# Side-chain replacements in a minibinder against glucose-6-phosphate 1-epimerase

The target is glucose-6-phosphate 1-epimerase from Mesangiospermae.

Target sequence: MDYSKADRDQKAAVEVSKDKNGTSQVLLRSPRGASAQVSLHGGQVLSWKTESGEELLFTSSKAIFKPPKAVRGGIPICFPQFGNRGSLEQHGFARNRMWIIDENPPPLYPVDSNGKPHIDLLLKSSEDDLKIWPHNFEFRLRVALAVDGHLTLISRIRNVNCKPFSFSFAYHTYFSVSDISEVRVEGVETLDYLDNLCNRERFTEQGGALTFESEVDRVYLSSSDVAVFDHEKKRTFVIRKDGLPDVVVWNPWEKKSKAITDFGDEEYKQMLCVDGAAIEKPITLKPAEQWTGRLELSVVPSIQ

Starting binder sequence: EETLEELFARFARADEEEEDEVLEEIAEVLHRRYPDYEFNTDILRIFLRRVIRRGISDVDEILEELLEMFR

The two are predicted to dock like this:
Amino acid sequence: MDYSKADRDQKAAVEVSKDKNGTSQVLLRSPRGASAQVSLHGGQVLSWKTESGEELLFTSSKAIFKPPKAVRGGIPICFPQFGNRGSLEQHGFARNRMWIIDENPPPLYPVDSNGKPHIDLLLKSSEDDLKIWPHNFEFRLRVALAVDGHLTLISRIRNVNCKPFSFSFAYHTYFSVSDISEVRVEGVETLDYLDNLCNRERFTEQGGALTFESEVDRVYLSSSDVAVFDHEKKRTFVIRKDGLPDVVVWNPWEKKSKAITDFGDEEYKQMLCVDGAAIEKPITLKPAEQWTGRLELSVVPSIQ
Amino acid sequence: EETLEELFARFARADEEEEDEVLEEIAEVLHRRYPDYEFNTDILRIFLRRVIRRGISDVDEILEELLEMFR
């Protein structure tokens, strides 16, 4: 058995480097040419490209690449807080920290690393984190890129504290779209949602698909797979998730875009956020318990 | 040979492991009947789960909505 060759193939598919600002990053390449780029700042996926090099994630042209500020785009990780619901800064602190490469991660079950390029990152609670959120944790993130180019994020958060703690979580995913007017979201019909534009009042989705004619900021509850159709590009993003009962759908539209300093005023037309999340009911971990949140993103051609 | 009605009924009662097999059978039958369409199984899963949530059982209604989604 040639274990040395398989190990070299995995290392050749995974490249550690620094970006233009000196921040460590990891590039994953599939054998067929798809790629994903992950910053060690925030454990944030900043790029996910098809075999042909087409970028699937949105990053603002006004994004600020200056740690500890999170980049406006890609897939920021919201932990241990989502939004402003709590005592921490918006979306918590995980996206504002430098993560390290986990050289010896615990096994993942079921085992799915056969030939997939991947990287494991680790964030442990620091003394500074404990001053604002006094709960010891270990947060392990795997980012994996399949041969066919689908992207998988697996978060494992373990309570290493002596008391229970609770948290909220989101993969705040910025999809690149042709134009928001050409986009529809499927998979949310009949679900209840909390409308952040209506003081989190609870409604039920009545339409067959969600389309965009104004600002949308909704937390859909008890969701499963979700699809984002882009009619102009004739492609569909498929979002599969496990451990993430909620989906946040967000487009800031014109007015909110102008109020976001690291976001271009017209860029709302080319993005949609669809977040696999655990927000309505915080996750509670007893000592030694672990939560796993899996996100799986793929892109498929739409018909014709 | 299972009909689409029988396959939809099997999907409704399938566990997570059986669901993938049934979806592939449905996609094969649909592709034979509508060869100009491509029935991705992940999208088909989303559609069929919606049908179950809405309680729709009329095969002709299901097919009309399905072809509209995959159009």

All structures, and all judgments that a replacement strengthens, weakens or preserves binding, are computed rather than measured.

## The loop after helix 2 and the face of helix 3

The first variant, D36G, alters a binder loop aspartate that only grazes target Q304. It is predicted to bind about as tightly as the starting design, which remains the incumbent. The glycine makes no lasting target contact, and the aspartate apparently has little to contribute.

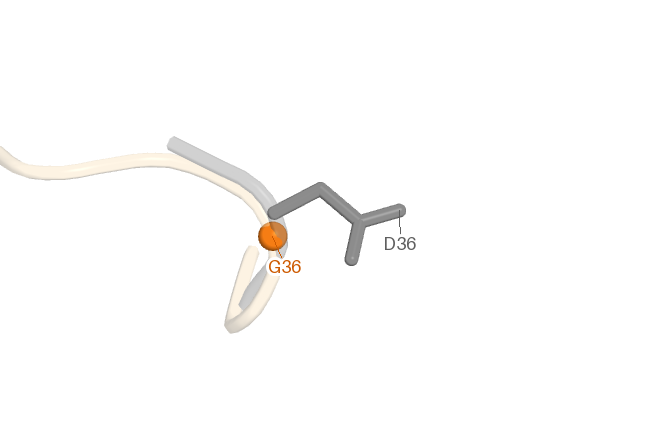
Binder replacement D36G is shown with no target residue near enough to draw; in close-ups, the old side chain is gray, the new one orange and target residues blue. In every panel, a dashed line is a polar contact in that particular model; the text counts only contacts that most of the models share.

I43G changes a helix 3 isoleucine that rests against target F229, T236 and V300. The computed result is a loss of binding relative to the incumbent. The variant cannot be placed reliably on the target. Glycine probably leaves this largely nonpolar patch uncovered, and its flexibility may also destabilize the helix.

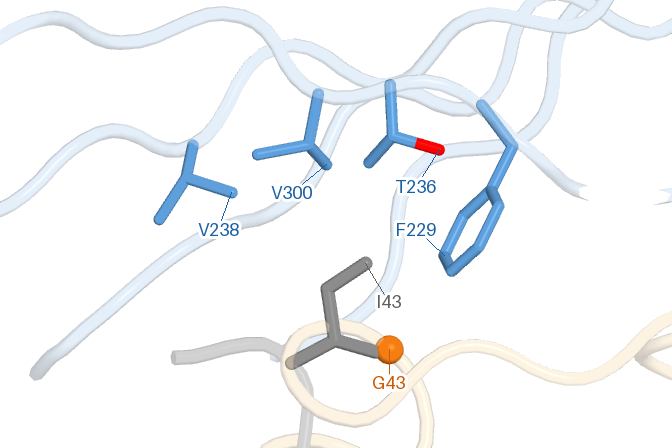
Binder replacement I43G is shown with target F229, T236, V238 and V300.

R53Q replaces a helix 3 arginine that hydrogen bonds to target T190 and the backbone of target E189. This variant is expected to bind less strongly than the incumbent. No dependable binding geometry emerges. Glutamine can also donate hydrogen bonds, but it is shorter and uncharged, and may not reach the same partners.

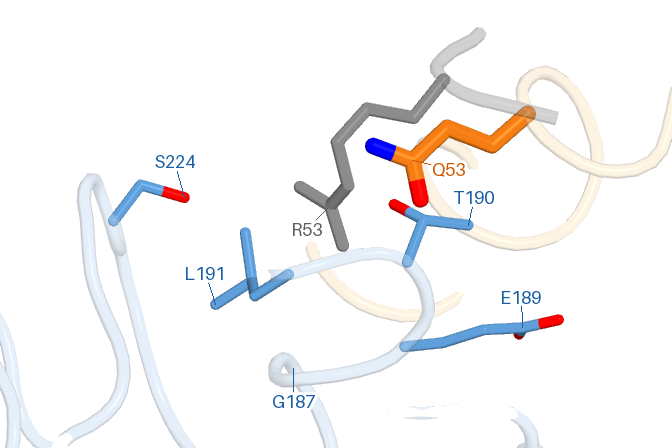
Binder replacement R53Q is shown with target G187, E189, T190, L191 and S224.

R50V changes another helix 3 arginine, which forms salt bridges with target E186 and E189, leans on the latter and hydrogen bonds to the backbone of target G208. The variant is predicted to bind far more tightly and becomes the incumbent.

The valine sits against target G187, while binder R45 loses its salt bridge to target D225. Because glycine has no side chain, a compact nonpolar partner may let the helix settle closely there. The arginine's salt bridges may have been worth less than the cost of desolvating and ordering so long a side chain.

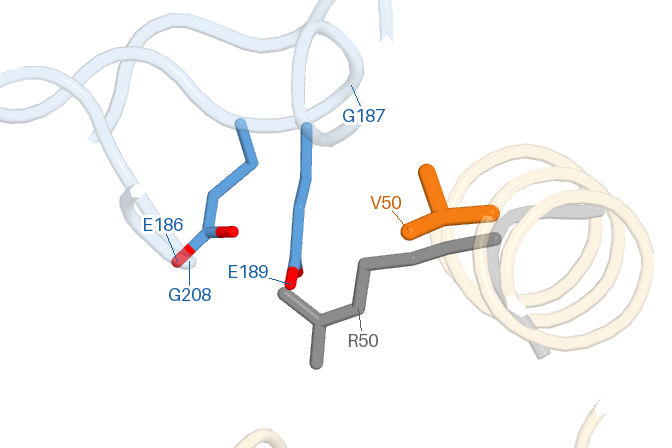
Binder replacement R50V is shown with target E186, G187, E189 and G208.

## The binder loop and the target's C-terminal tail

D36G is next made alongside V50, in a binder whose D36 has no persistent target contact. The computed result is parity, and the incumbent stays. Glycine also makes no steady contact, consistent with a side chain that lies outside the interface.

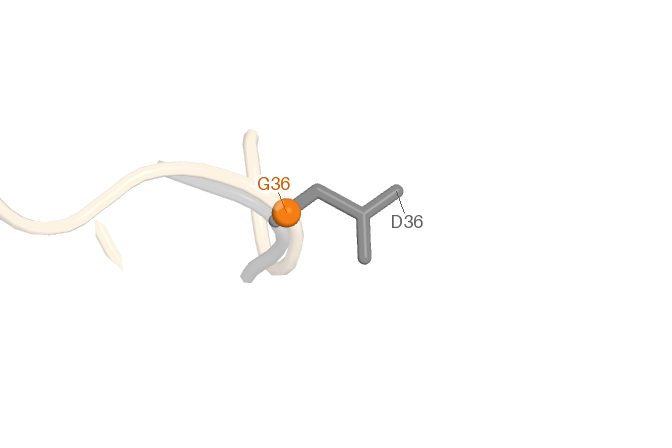
Binder replacement D36G is shown, with no target residue close enough to draw.

E38N alters a glutamate in the same loop that lies against target I303. The variant is modelled as binding more strongly, and N38 is carried forward with V50.

The asparagine hydrogen bonds to the backbone of target P301, pairs its own backbone with that of target S302, and contacts target S302, I303 and Q304. Binder H31 and the backbone of binder D36 gain hydrogen bonds to target Q304, and binder F70 meets target S302. Binder R49 loses its salt bridge to target D225. The shorter, neutral amide seems to let the target's tail lie along the loop, which outweighs that loss.

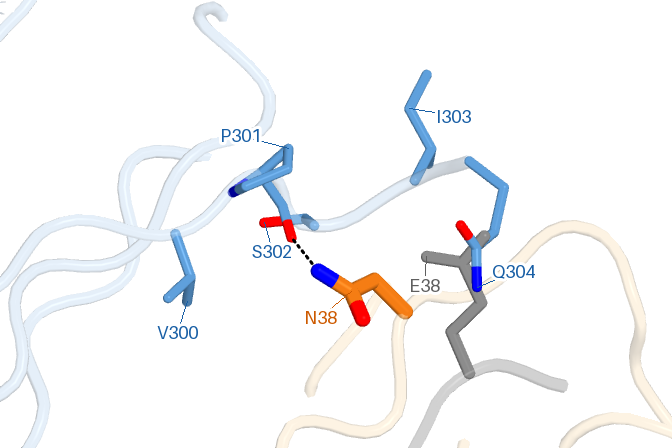
Binder replacement E38N is shown with target V300, P301, S302, I303 and Q304.

## The target's strands and adjoining loops

The next variant combines H31F, N40L and M69V. In the incumbent, H31 of helix 2 hydrogen bonds to target Q304, loop residue N40 touches target V300, and M69 of helix 4 lies across target E186 and F229. The variant is predicted to bind far less tightly and is set aside.

Its position on the target is uncertain. Phenylalanine cannot supply the histidine's hydrogen bond, leucine removes a polar group near the start of helix 3, and valine has less reach than methionine. Any of these could contribute.

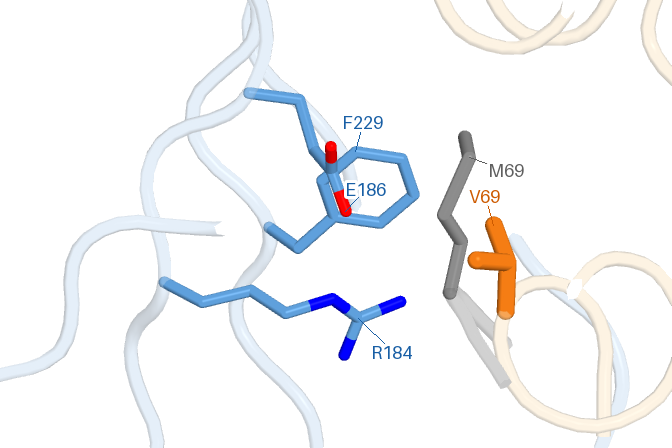
Binder replacement M69V is shown with target R184, E186 and F229.

D42E lengthens a helix 3 aspartate that contacts target V238 and forms a salt bridge with target R240. The computed outcome is a loss relative to the incumbent.

Glutamate keeps both interactions and also rests against target R240, but it brings its negative charge near target D225. Binder R49 regains its salt bridge to that residue, whereas binder H31, D36 and N38 lose hydrogen bonds to the target's tail. The extra methylene may both introduce repulsion and shift the binder away from the tail.

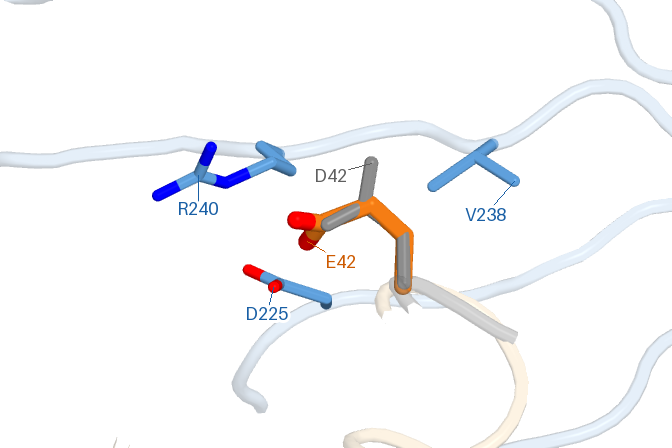
Binder replacement D42E is shown with target D225, V238 and R240.

P35N, N40D and F70I are made together. In the binder loop, P35 brushes target Q304 and N40 contacts target V300, while F70 of helix 4 lies against target F229 and S302. The variant is expected to bind much less strongly than the incumbent.

No reliable complex is obtained. Possible causes include a looser loop without proline, a new charge beside the nonpolar target V300, and loss of an aromatic contact. Both variants that alter binder N40 fare much worse, but neither isolates it.

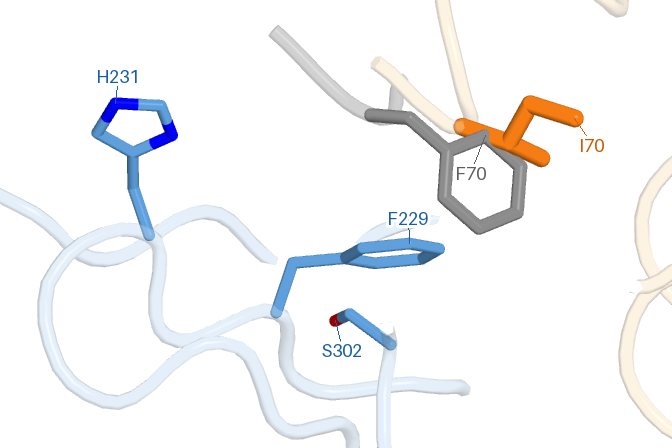
Binder replacement F70I is shown with target F229, H231 and S302.

I43S, I46W and R53Y all fall on helix 3. Binder I43 covers target F229, T236 and V300, and binder I46 covers target D225, V226 and A227. Binder R53 now hydrogen bonds to target T190 and the backbones of target G187 and E189, and rests on target L191. Predicted binding is far weaker than the incumbent's.

The variant adopts no trustworthy pose. Serine offers little nonpolar surface, tryptophan may be too bulky for its site, and tyrosine cannot reproduce arginine's array of donors. The single replacements I43G and R53Q suggest that those positions are sensitive, but the share of each replacement here is unknown.

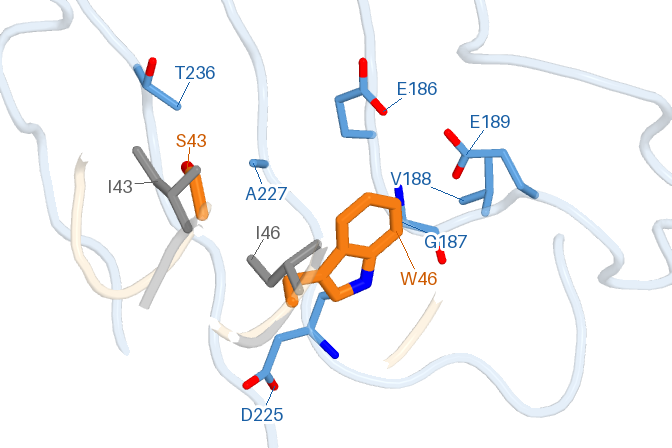
Binder replacements I46W and I43S are laid onto the earlier design's pose, with target E186, G187, V188, E189, D225, A227 and T236.

Another variant carries I43V, R49N and M69F. Beforehand, binder I43 contacts target F229, T236 and V300, binder R49 only skims target D225, and binder M69 lies on target E186 and F229. The computed result is a gain, and all three replacements enter the incumbent.

Binder V43 keeps the contact with target F229, and binder N49 has no steady partner. Binder F69 lies on target E186 and F229, and both F69 and R71 form backbone hydrogen bonds to target R184. The backbone pairing of binder N38 with target S302 is lost, as are the contact of binder F70 with target S302 and the backbone hydrogen bond of binder R71 to target H231. An aromatic ring beside target F229, perhaps accommodated by the smaller valine, is a plausible source of the gain, although no replacement is tested alone.

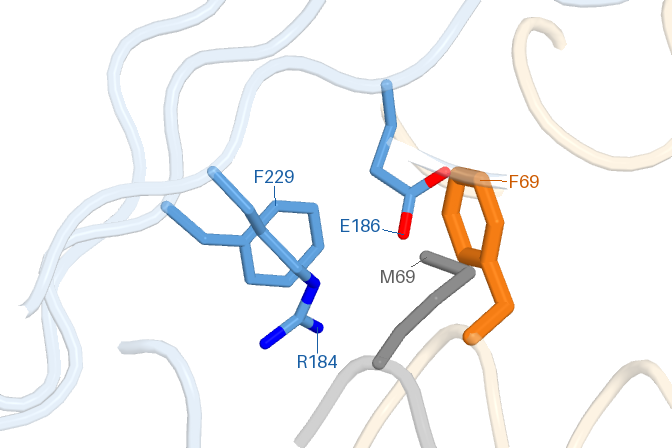
Binder replacement M69F is shown with target R184, E186 and F229.

## The binder's C-terminus and the loop after helix 2

D20E, D36G and R71Q are combined next. Binder D20, in helix 2, has no stable target contact, and binder D36 pairs its backbone with that of target Q304. The terminal binder residue, R71, makes a backbone hydrogen bond to target R184, with the two positive charges close together. The variant is modelled as binding about as strongly as the incumbent, which is retained.

Binder E20 remains out of contact, G36 only brushes target I303 and Q304, and Q71 keeps the bond to target R184. Relief of repulsion might offset the weaker loop contact, or both effects may simply be small.

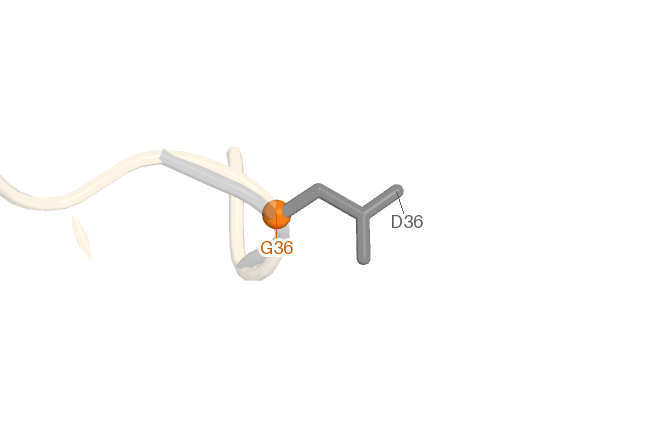
Binder replacement D36G is shown, with no target residue within drawing distance.

R71K alone exchanges the arginine that lies beside target R184 and bonds to it through the backbone. The variant is predicted to bind about as tightly as the incumbent and is not adopted. Lysine keeps the positive charge and makes only glancing contact with target R184, suggesting that this terminal hydrogen bond is worth little.

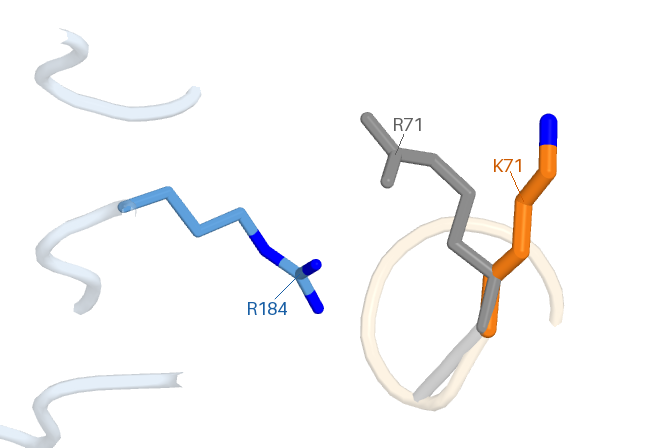
Binder replacement R71K is shown with target R184.

D36G is then made singly, now that the aspartate's backbone bonds to that of target Q304. The computed result is parity, leaving the incumbent in place. Glycine only lightly touches target I303 and Q304, so this backbone bond also appears dispensable.

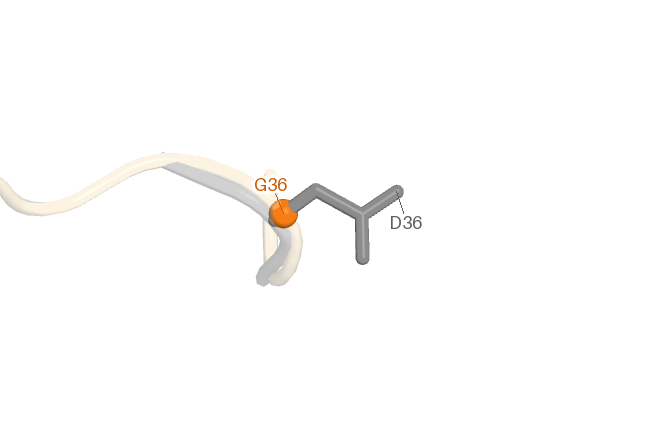
Binder replacement D36G is shown without target residues, none being near enough to draw.

R71Q by itself removes the charge from the residue whose backbone bonds to target R184. The variant is expected to bind about as strongly as the incumbent, which stays. Glutamine makes only slight contact with target R184. Since lysine and glutamine fare alike, the neighboring positive charges probably cost little.

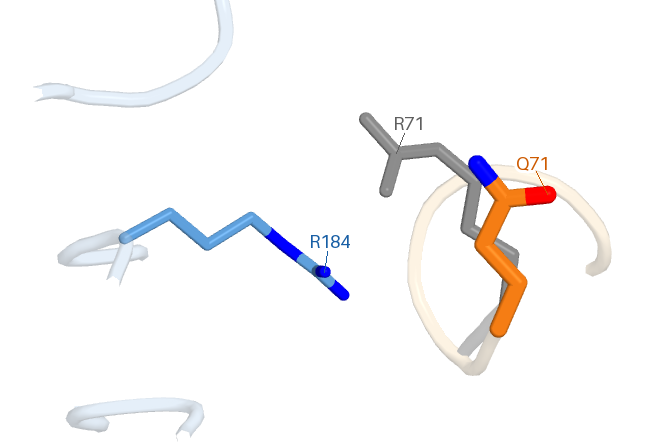
Binder replacement R71Q is shown with target R184.

D36G, Y37I and R71Q are made together. Binder D36 and R71 have backbone hydrogen bonds to target Q304 and R184, respectively, and binder loop residue Y37 grazes target Q304. Predicted binding is about as tight as the incumbent's, and the replacements are not carried forward.

Both backbone bonds persist, binder I37 brushes target S302 and Q304, and binder N38 recovers its backbone pairing with target S302. The contacts do not explain why that added bond brings no gain.

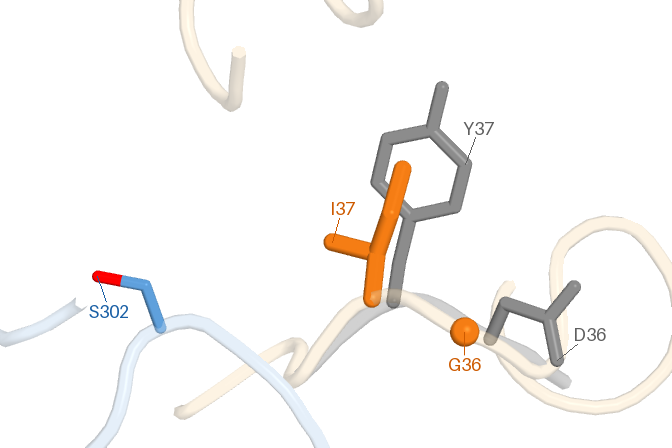
Binder replacements D36G and Y37I are shown with target S302.

## The interface as a whole

The best design overall carries E38N, I43V, R49N, R50V and M69F. It is predicted to bind far more tightly than the starting design, and its interface is modelled with confidence.

Final binder sequence: EETLEELFARFARADEEEEDEVLEEIAEVLHRRYPDYNFNTDVLRIFLNVVIRRGISDVDEILEELLEFFR

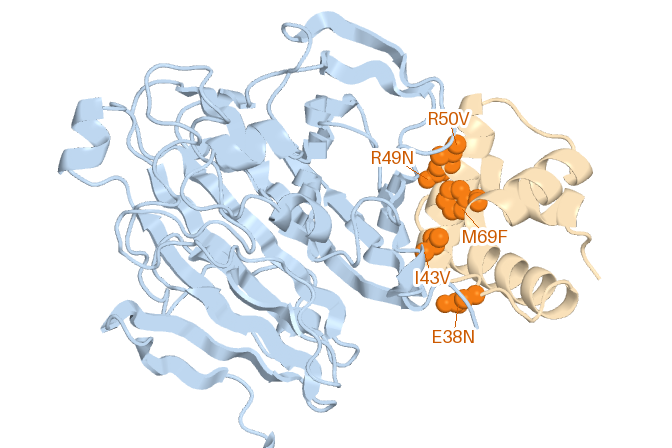
The whole final complex is shown with the target in pale blue, the binder in pale orange and the side chains that differ from the start as orange spheres.

The predictions favor a helix 3 that presents compact nonpolar side chains to the target. The clearest case is valine in place of arginine at binder position 50, against target G187. Position 43 suits isoleucine or valine against target F229, and I46 covers target D225 to A227. Flanking these, the favored polar residues are arginine at 53, which reaches the target backbone at G187 and E189, and aspartate at 42, which pairs with target R240.

Beyond that helix, the predictions favor asparagine at binder position 38 to engage the target's tail. Large nonpolar residues at 69 and 70 near target F229, and retention of binder H31 and N40, have support only from combined replacements. Binder positions 20, 36, 37 and 71 tolerate the replacements tried, and salt bridges to target D225 appear expendable.

The changes to avoid, according to the predictions, are removing the side chain at binder position 43, shortening the arginine at 53 to glutamine, and extending the acid at 42 toward target D225. Serine at 43, tryptophan at 46 and tyrosine at 53 are disfavored as a combination.